The binder covered a largely helical, hydrophobic surface of the ribosome association toxin RatA from Cardiobacteriaceae, together with neighbouring loops and lysine-bearing strands. All structures and binding outcomes described here were computational estimates, and none was measured.

Target sequence: MPQIHKTKKLPFSAVQMFDLVADVERYPEFLPWCAAAKLVKRDEQEIIGTLTAEKGGFKKSFTTRNRYHYPDWMDIALVNGPFKHLSGRWDFIEQPNGGCEVKYQMRFEVPFLLVPILGGLMDYMANTMVDAFAERAKKIYGTH

Starting minibinder, 66 residues: QEESEESEELEELREALSDLVTFFSINFEARKERAARRGQHLSEEEVSRAERALEKLYRLYLAALQ

Co-folded model of the target and the binder:
């Protein structure tokens, strides 16, 4: 199964970054692909949300189940919807000099024939997610 | 029978291709719009690479329908 991951060091704590990623209801405010978000369930074990992706004449709704260990990591799985073979993972690693190393991994189970085509595209998508949350963190936590 | 196994493999391929085309298209268009709102643009290399890869995925999807 192909795995693509991206890493970025940010001047925010693991708690700060985790909280942004976990706040799925706010996604439409800053994720350009996200037109709507509905929180289905949130407890100490998981966050379940239904998201609507919409842009350029394309529209899909999907439901994620995000299991986590606060504030260190979150596993993202699709419960239903069109992207059933896509999964993701966030890791938030506190750094000795302050700040946090944010890692995003994307797994997309595809036929072997497609693997050579997907590397750059999946890397592109992973960069888009990390960049969006990094910019949101700057706006919310006041670092200029 | 072999028909059932081949039909399942083809449907899985079609589904994966359709999902990839849709997901990347949404993400790519959204990223272009975000850059434009900030007075920026994606590099020509990034745009060309994404468009070529999407075209390849779409061609494979059409071939898988046959």
């Amino acid at each position: 199964m192909p795995q693509i991951h991206k890493t970025k060091k940010l001047p925010f704590s693991a708690v700060q970054m985790f909280d942004l990623v976990a706040d799925v209801e706010r996604y439409p405010e800053f994720l350009p692909w996200c037109a709507a978000a509905k929180l289905v369930k949130r407890d100490e074990q998981e966050i379940i949300g239904t998201l609507t992706a919409e842009k350029g004449g394309f529209k899909k709704s999907f439901t994620t189940r995000n299991r986590y260990h606060y504030p260190d990591w979150m596993d993202i799985a699709l419960v239903n919807g069109p992207f059933k073979h896509l999964s993701g993972r966030w890791d938030f690693i506190e750094q000795p000099n302050g700040g946090c190393e944010v890692k995003y991994q994307m797994r997309f189970e595809v036929p072997f024939l497609l693997v050579p085509i997907l590397g750059g595209l999946m890397d592109y998508m992973a960069n888009t997610m990390v960049d969006a949350f990094a910019e949101r963190a700057k706006k919310i936590y006041g670092t200029h | 029978q072999e028909e059932s196994e081949e039909s399942e493999e083809l449907e899985e391929l079609r589904e994966a291709l359709s999902d990839l085309v849709t997901f990347f298209s949404i993400n790519f268009e959204a990223r272009k719009e975000r850059a434009a709102r900030r007075g920026q643009h994606l590099s020509e290399e990034e745009v060309s690479r994404a468009e070529r890869a999407l075209e390849k995925l779409y061609r494979l999807y059409l071939a898988a329908l046959q």

The binder's first helix made most of the contacts, running from target Pro111 and Leu114, past Trp33 and Met125, to Glu135. A loop led to the second helix, which lay against target Ile117 and Leu121. Each variant was built from and compared with the template, meaning the best design up to that point.

Leu42Ala left computed binding essentially unchanged. This loop leucine had no stable contact with the target, so shortening it probably removed little from the interface, although the variant could not be positioned reliably. The starting design remained the template.

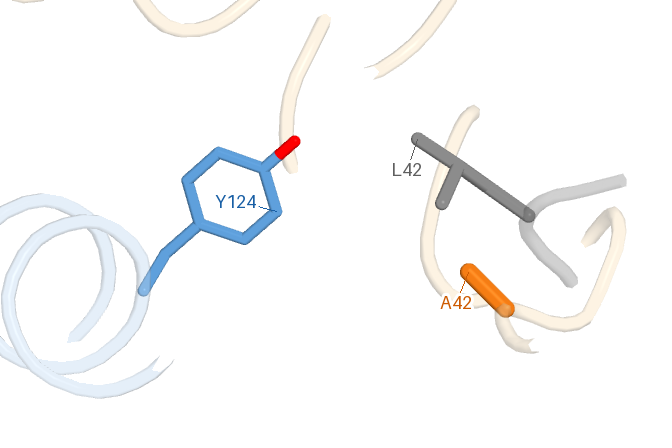
Leu42Ala laid onto the template pose near target Tyr124, with the old side chain gray, the new one orange and target residues blue. Only one of the repeated predictions is pictured each time, with dashes for its possible hydrogen bonds; some don't hold up in repeat predictions, and the text doesn't count them.

Ala16Tyr also made little difference to predicted affinity. The first-helix alanine had only grazed target Pro111, whereas the tyrosine rested against target Pro82. Binder Asp19 gained a salt bridge to target Lys60, but binder Leu13 lost its packing and binder Glu15 its salt bridge to target Lys84. Gains and losses may have cancelled, and the substitution was not kept.

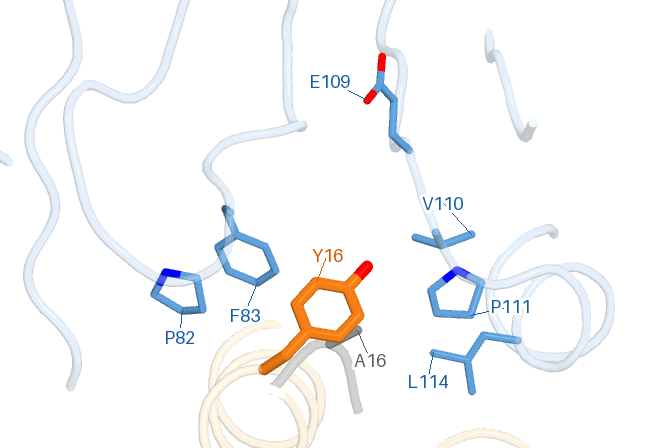
Ala16Tyr among target Pro82, Phe83, Pro111 and Leu114.

With Leu20Asn, Phe24Leu and Ser25Tyr, computed binding went down. In the template's first helix, Leu20 had touched target Leu118, Phe24 had covered target Leu121 and Met125, and Ser25 had met target Phe58. A polar amide and a smaller side chain plausibly suited this greasy surface less well, but the variant's pose was uncertain and no single cause could be assigned. The set was discarded.

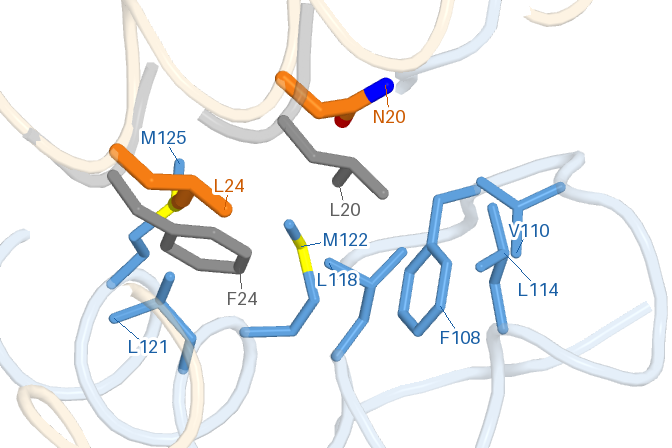
Phe24Leu and Leu20Asn facing target Leu114, Leu118, Leu121, Met122 and Met125.

Ala50Met was expected to leave affinity about the same. The longer side chain reached from the second helix to target Leu121 and Tyr124, where alanine had merely brushed Leu121. Binder Phe28, however, lost its contact with target Tyr124, suggesting that methionine replaced existing packing more than it added any. Alanine was retained.

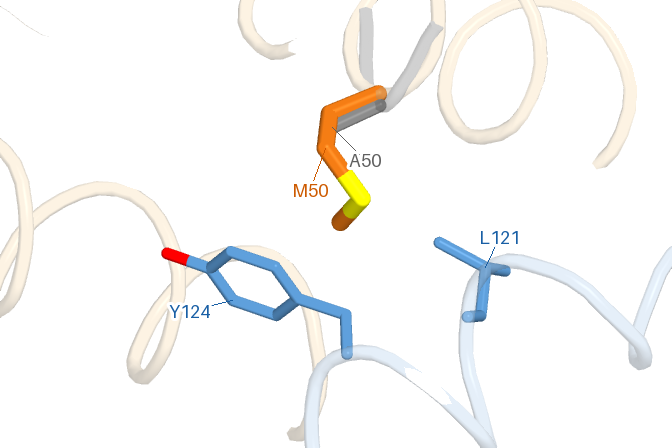
Ala50Met beside target Leu121 and Tyr124.

Ile26Lys, Glu29Asp and Leu60Phe together gave lower predicted affinity and were dropped. Binder Ile26 had nestled among target Trp33, Ala53, Lys55 and Phe58, and binder Glu29 had leaned on the same lysine. Leu60, in the binder's second helix, had only skimmed target Leu114 and Ile117. No dependable pose emerged, but placing a positive charge in a hydrophobic site beside target Lys55 was a likely liability.

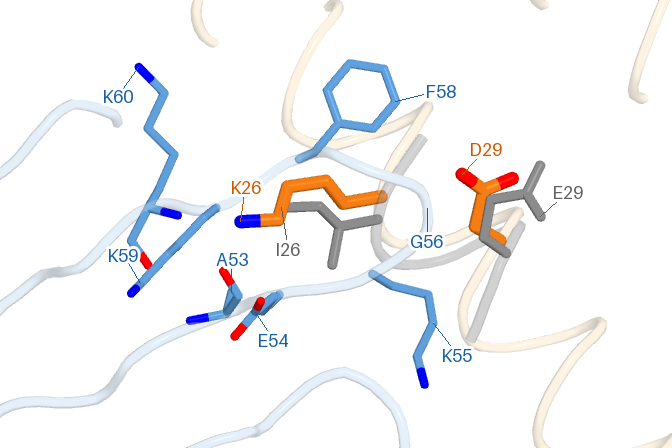
Ile26Lys and Glu29Asp laid onto the template pose, with target Ala53, Lys55, Phe58 and Lys60.

The combination of Asp19Asn, Phe28Gly and Arg34Lys was expected to reduce affinity and was not kept. The original first-helix residues had contacted target Pro82 and Phe83, Tyr124, and Ala132 and Glu135, respectively, with the arginine forming a salt bridge to the glutamate. Glycine removes side-chain packing and tends to destabilize helices, making it a reasonable suspect, although the new contacts could not be established.

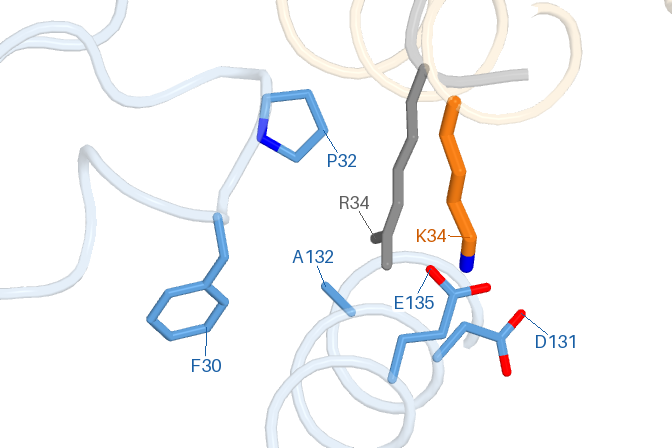
Arg34Lys laid onto the template pose near target Pro32, Ala132 and Glu135.

Computed binding held roughly steady with Leu20Trp, Phe24Met and Glu46Ala, and the template stayed as it was. Binder positions 20 and 24, which had faced target Leu118, Leu121 and Met125, remained hydrophobic, while second-helix Glu46 had scarcely reached target Tyr124. The patch may accept different nonpolar shapes, a tentative reading because the variant's placement was unresolved.

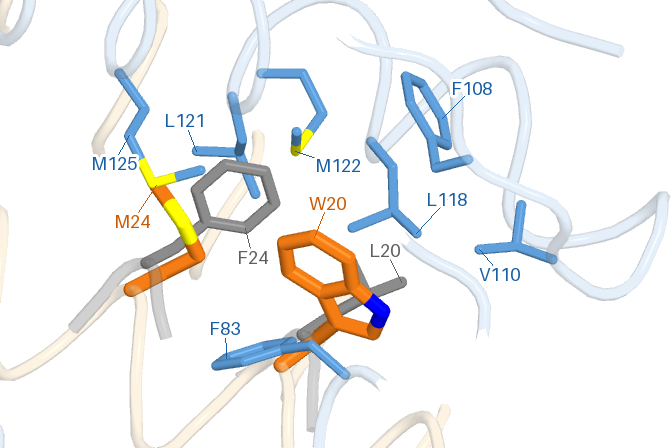
Leu20Trp and Phe24Met with target Phe83, Leu118, Leu121 and Met125.

With Asn27Phe, computed binding went up sharply. The asparagine, in the first helix, had touched target Met125 and Thr128 and hydrogen-bonded to the threonine. Phenylalanine gave up that bond but kept both neighbours and added target Trp33 and Tyr124. Burying a nonpolar ring among aromatic and methionine side chains probably outweighed the lost polar interaction.

The pose also shifted. Binder Asp19 formed a salt bridge with target Lys60 and binder Leu20 reached target Phe83, while binder Leu13 lost its packing and Glu15 its salt bridge. This variant became the template.

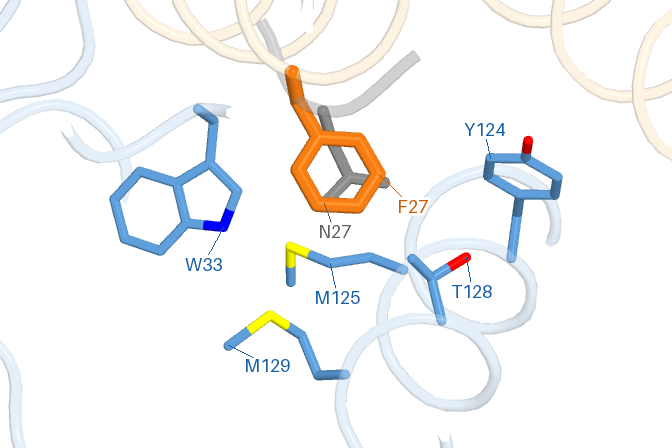
Asn27Phe surrounded by target Trp33, Tyr124, Met125, Thr128 and Met129.

Predicted affinity was much lower with Phe23Val, Phe27Leu and Val47Leu, which were rejected. Binder Phe23 had by now settled against target Trp33, Ala53, Phe62 and Met125, whereas valine touched target Pro82 and Phe83 instead. Binder Leu27 kept most of the ring's partners and made a backbone hydrogen bond to target Tyr124, but lost Thr128. Second-helix Leu47 made no lasting contact. Shrinking both aromatic residues probably left the centre of the interface underfilled, although their separate contributions were unknown.

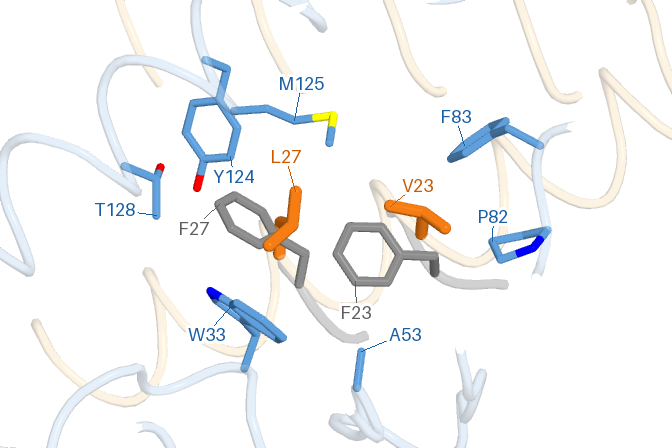
Phe27Leu and Phe23Val with target Trp33, Ala53, Pro82, Phe83, Tyr124 and Met125.

His41Leu, Val47Ala and Ala53Leu were expected to enhance affinity, and all were carried into the template. In the binder's second helix, Ala53 had touched only target Leu121, while leucine spanned target Ile117, Gly120 and Leu121. Glycine leaves a hollow on a helix surface that a larger opposing side chain can fill. Neither loop Leu41 nor Ala47 of the binder engaged the target steadily, so position 53 offered the simplest explanation, though it was not tested alone.

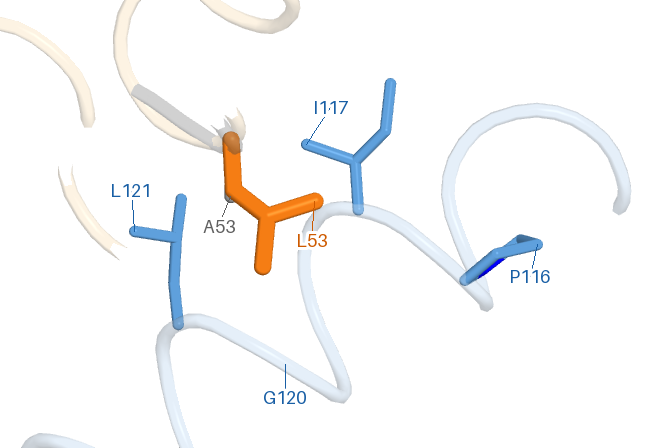
Binder Ala53Leu opposite target Pro116, Ile117, Gly120 and Leu121.

Glu6Arg, Ser48Ala and Lys56Arg had no appreciable effect on computed binding and were not adopted. Binder positions 6 and 48 lacked persistent target contacts before and after. At second-helix position 56, arginine lay against target Ile117 as lysine had, presumably because both offer a long aliphatic stem.

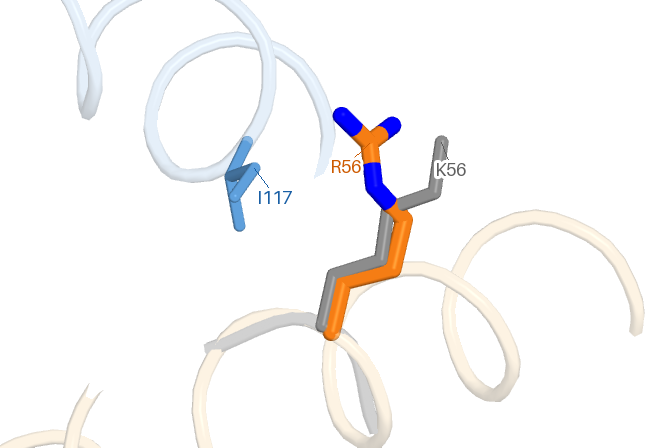
Lys56Arg next to target Ile117.

Phe28Leu, Arg31Ile and Leu42Ala gave higher predicted affinity and formed the next template. Binder Leu28 kept contact with target Tyr124 but not Leu121. Binder Arg31 had hydrogen-bonded to target Tyr124 and Thr128, whereas isoleucine fitted against target Pro32 and Thr128. A compact nonpolar residue may have been less costly to bury there than a charged one, but the contacts, several of which were lost, did not clearly explain the gain. Binder Ala42 stayed off the interface and had earlier been neutral alone, which pointed tentatively to the first-helix pair.

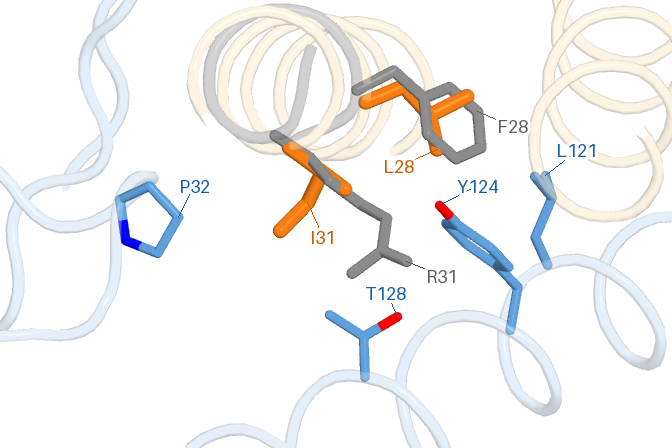
Arg31Ile and Phe28Leu with target Pro32, Leu121, Tyr124 and Thr128.

Computed binding went down steeply with Ile26His, Glu46Trp and Leu53Ile, and none was retained. Binder Ile26 had been lodged between target Trp33 and strand residues including Ala53, Lys55 and Phe58. On the second helix, Glu46 had met target Tyr124, and Leu53 had covered the patch around target Gly120. A more polar histidine, a bulky tryptophan or altered branching could each have disturbed the fit, and the lack of a trustworthy pose left the cause open.

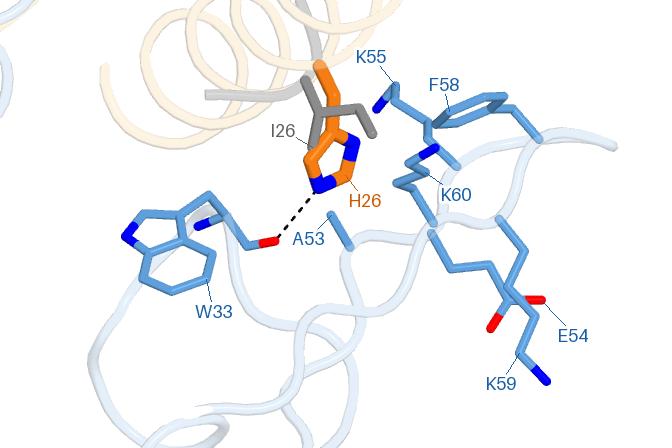
Ile26His among target Trp33, Ala53, Glu54, Lys55, Phe58 and Lys59.

Arg34Glu left predicted affinity about level. This residue, late in the first helix, still touched target Pro32 but lost its salt bridge to target Glu135. Tolerance of a full charge reversal suggested that the bridge contributed little, as is common for ion pairs exposed to water. The template kept arginine.

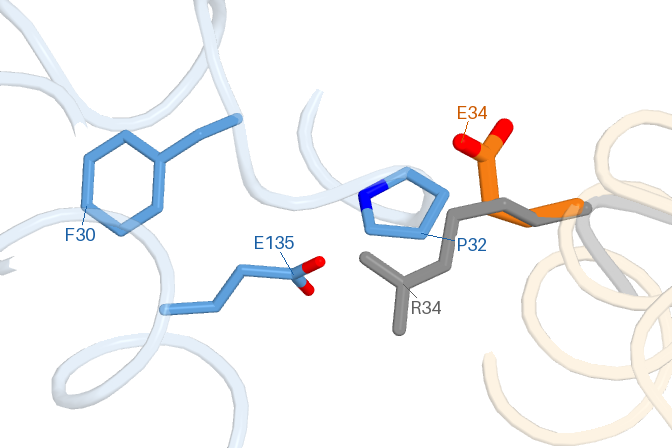
Arg34Glu near target Phe30, Pro32 and Glu135.

Leu13Tyr, Glu29Arg and Gly39Arg were expected neither to enhance nor to reduce affinity noticeably, and were set aside. Binder Tyr13 reached target Phe83 and Pro111, where leucine had made only glancing contact with target Leu114. Binder Arg29 stayed against target Lys55 despite the like charge, and loop position 39 remained unengaged. The salt bridge from binder Arg34 to target Glu135 was lost. These peripheral changes appeared to be minor or offsetting.

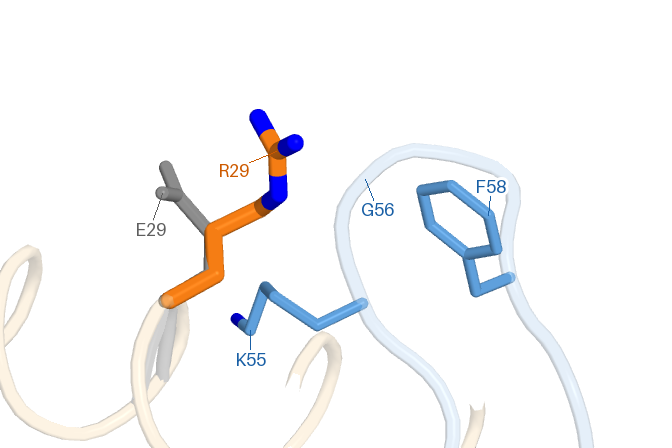
Glu29Arg beside target Lys55, Gly56 and Phe58.

When Leu13Tyr and Gly39Arg were combined with Lys56Arg, computed binding was again comparable to that of the template, which was retained. Binder Tyr13 now lay on target Pro111 and Leu114, binder Arg56 preserved the contact with target Ile117, and binder Leu60 picked up target Leu113. Loop Arg39 found no steady partner. Extra packing at this end of the interface seemed to bring little benefit.

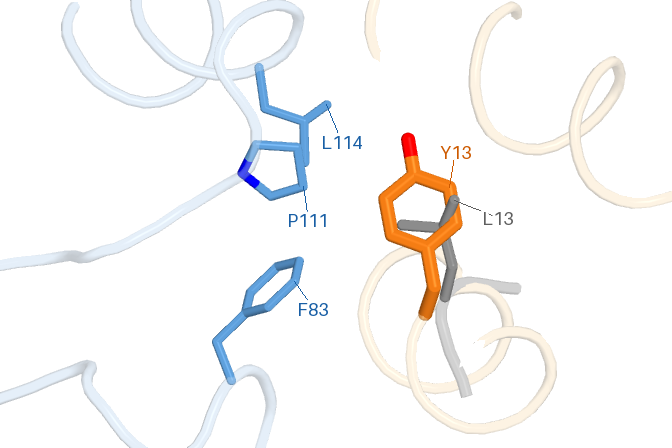
Leu13Tyr with target Phe83, Pro111 and Leu114.

Predicted affinity was lower with Phe27His, Arg38Ile and Leu60Ile. Binder His27 still touched target Trp33, Tyr124 and Met125 and, like the original asparagine, hydrogen-bonded to target Thr128. Binder Ile38 lost the arginine's salt bridge to target Glu135, and binder position 60 exchanged target Ile117 for Leu114. The result was consistent with a preference for a nonpolar ring over a hydrogen bond at position 27, although the other substitutions may have contributed. None was kept.

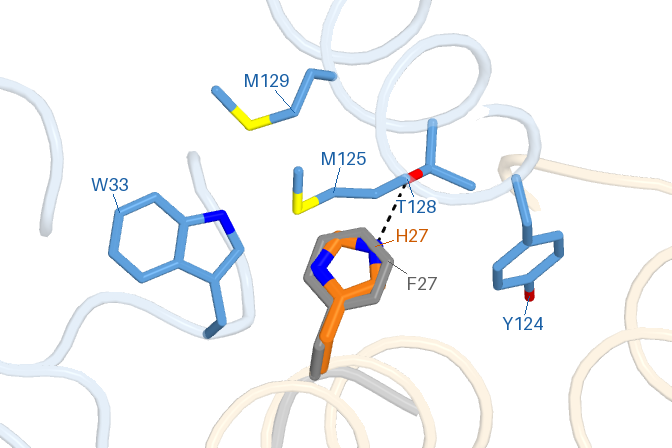
Phe27His among target Trp33, Tyr124, Met125, Thr128 and Met129.

The best design overall carried Asn27Phe, Phe28Leu, Arg31Ile, His41Leu, Leu42Ala, Val47Ala and Ala53Leu. Its predicted affinity was much higher than that of the starting design, and its interface was modelled with confidence.

Final sequence: QEESEESEELEELREALSDLVTFFSIFLEAIKERAARRGQLASEEEASRAERLLEKLYRLYLAALQ

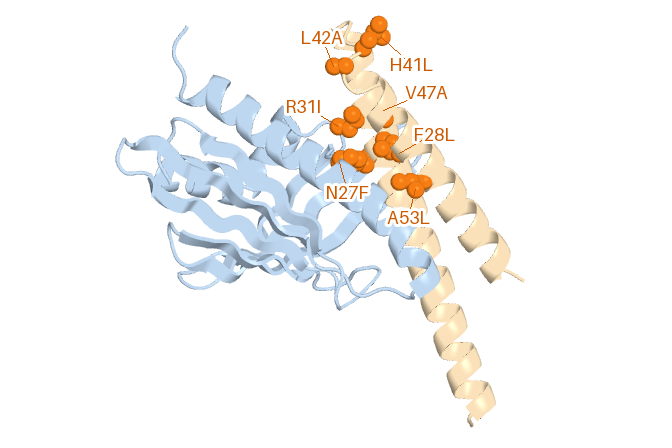
The whole final complex, with the target pale blue, the binder pale orange and side chains that differ from the start as orange spheres.

Taken together, the predictions favored a hydrophobic helical face centred on binder Phe23, Ile26 and Phe27, all gathered around target Trp33. The clearest evidence was for phenylalanine at position 27, the only substitution that raised computed binding when tested alone. An aromatic ring at 23 and a branched aliphatic residue at 26 were supported only by variants with several substitutions. Around this core, the favored binder had nonpolar residues at 20 and 24 facing target Leu118, Leu121 and Met125, aliphatic residues at 28 and 31 against target Tyr124, Pro32 and Thr128, and leucine at 53 over target Gly120.

At the rim, binder Asp19, Glu33, Arg34 and Arg38 paired with target Lys60, Lys55 and Glu135, although the Arg34 bridge appeared dispensable, and added bulk at binder positions 13, 16 or 50 brought no predicted gain. The predictions favored avoiding smaller residues at 23 and 27 together, polar or charged residues at 20, 26 or 27, and glycine at 28, and they placed close nonpolar packing in the core ahead of hydrogen bonding to target Thr128.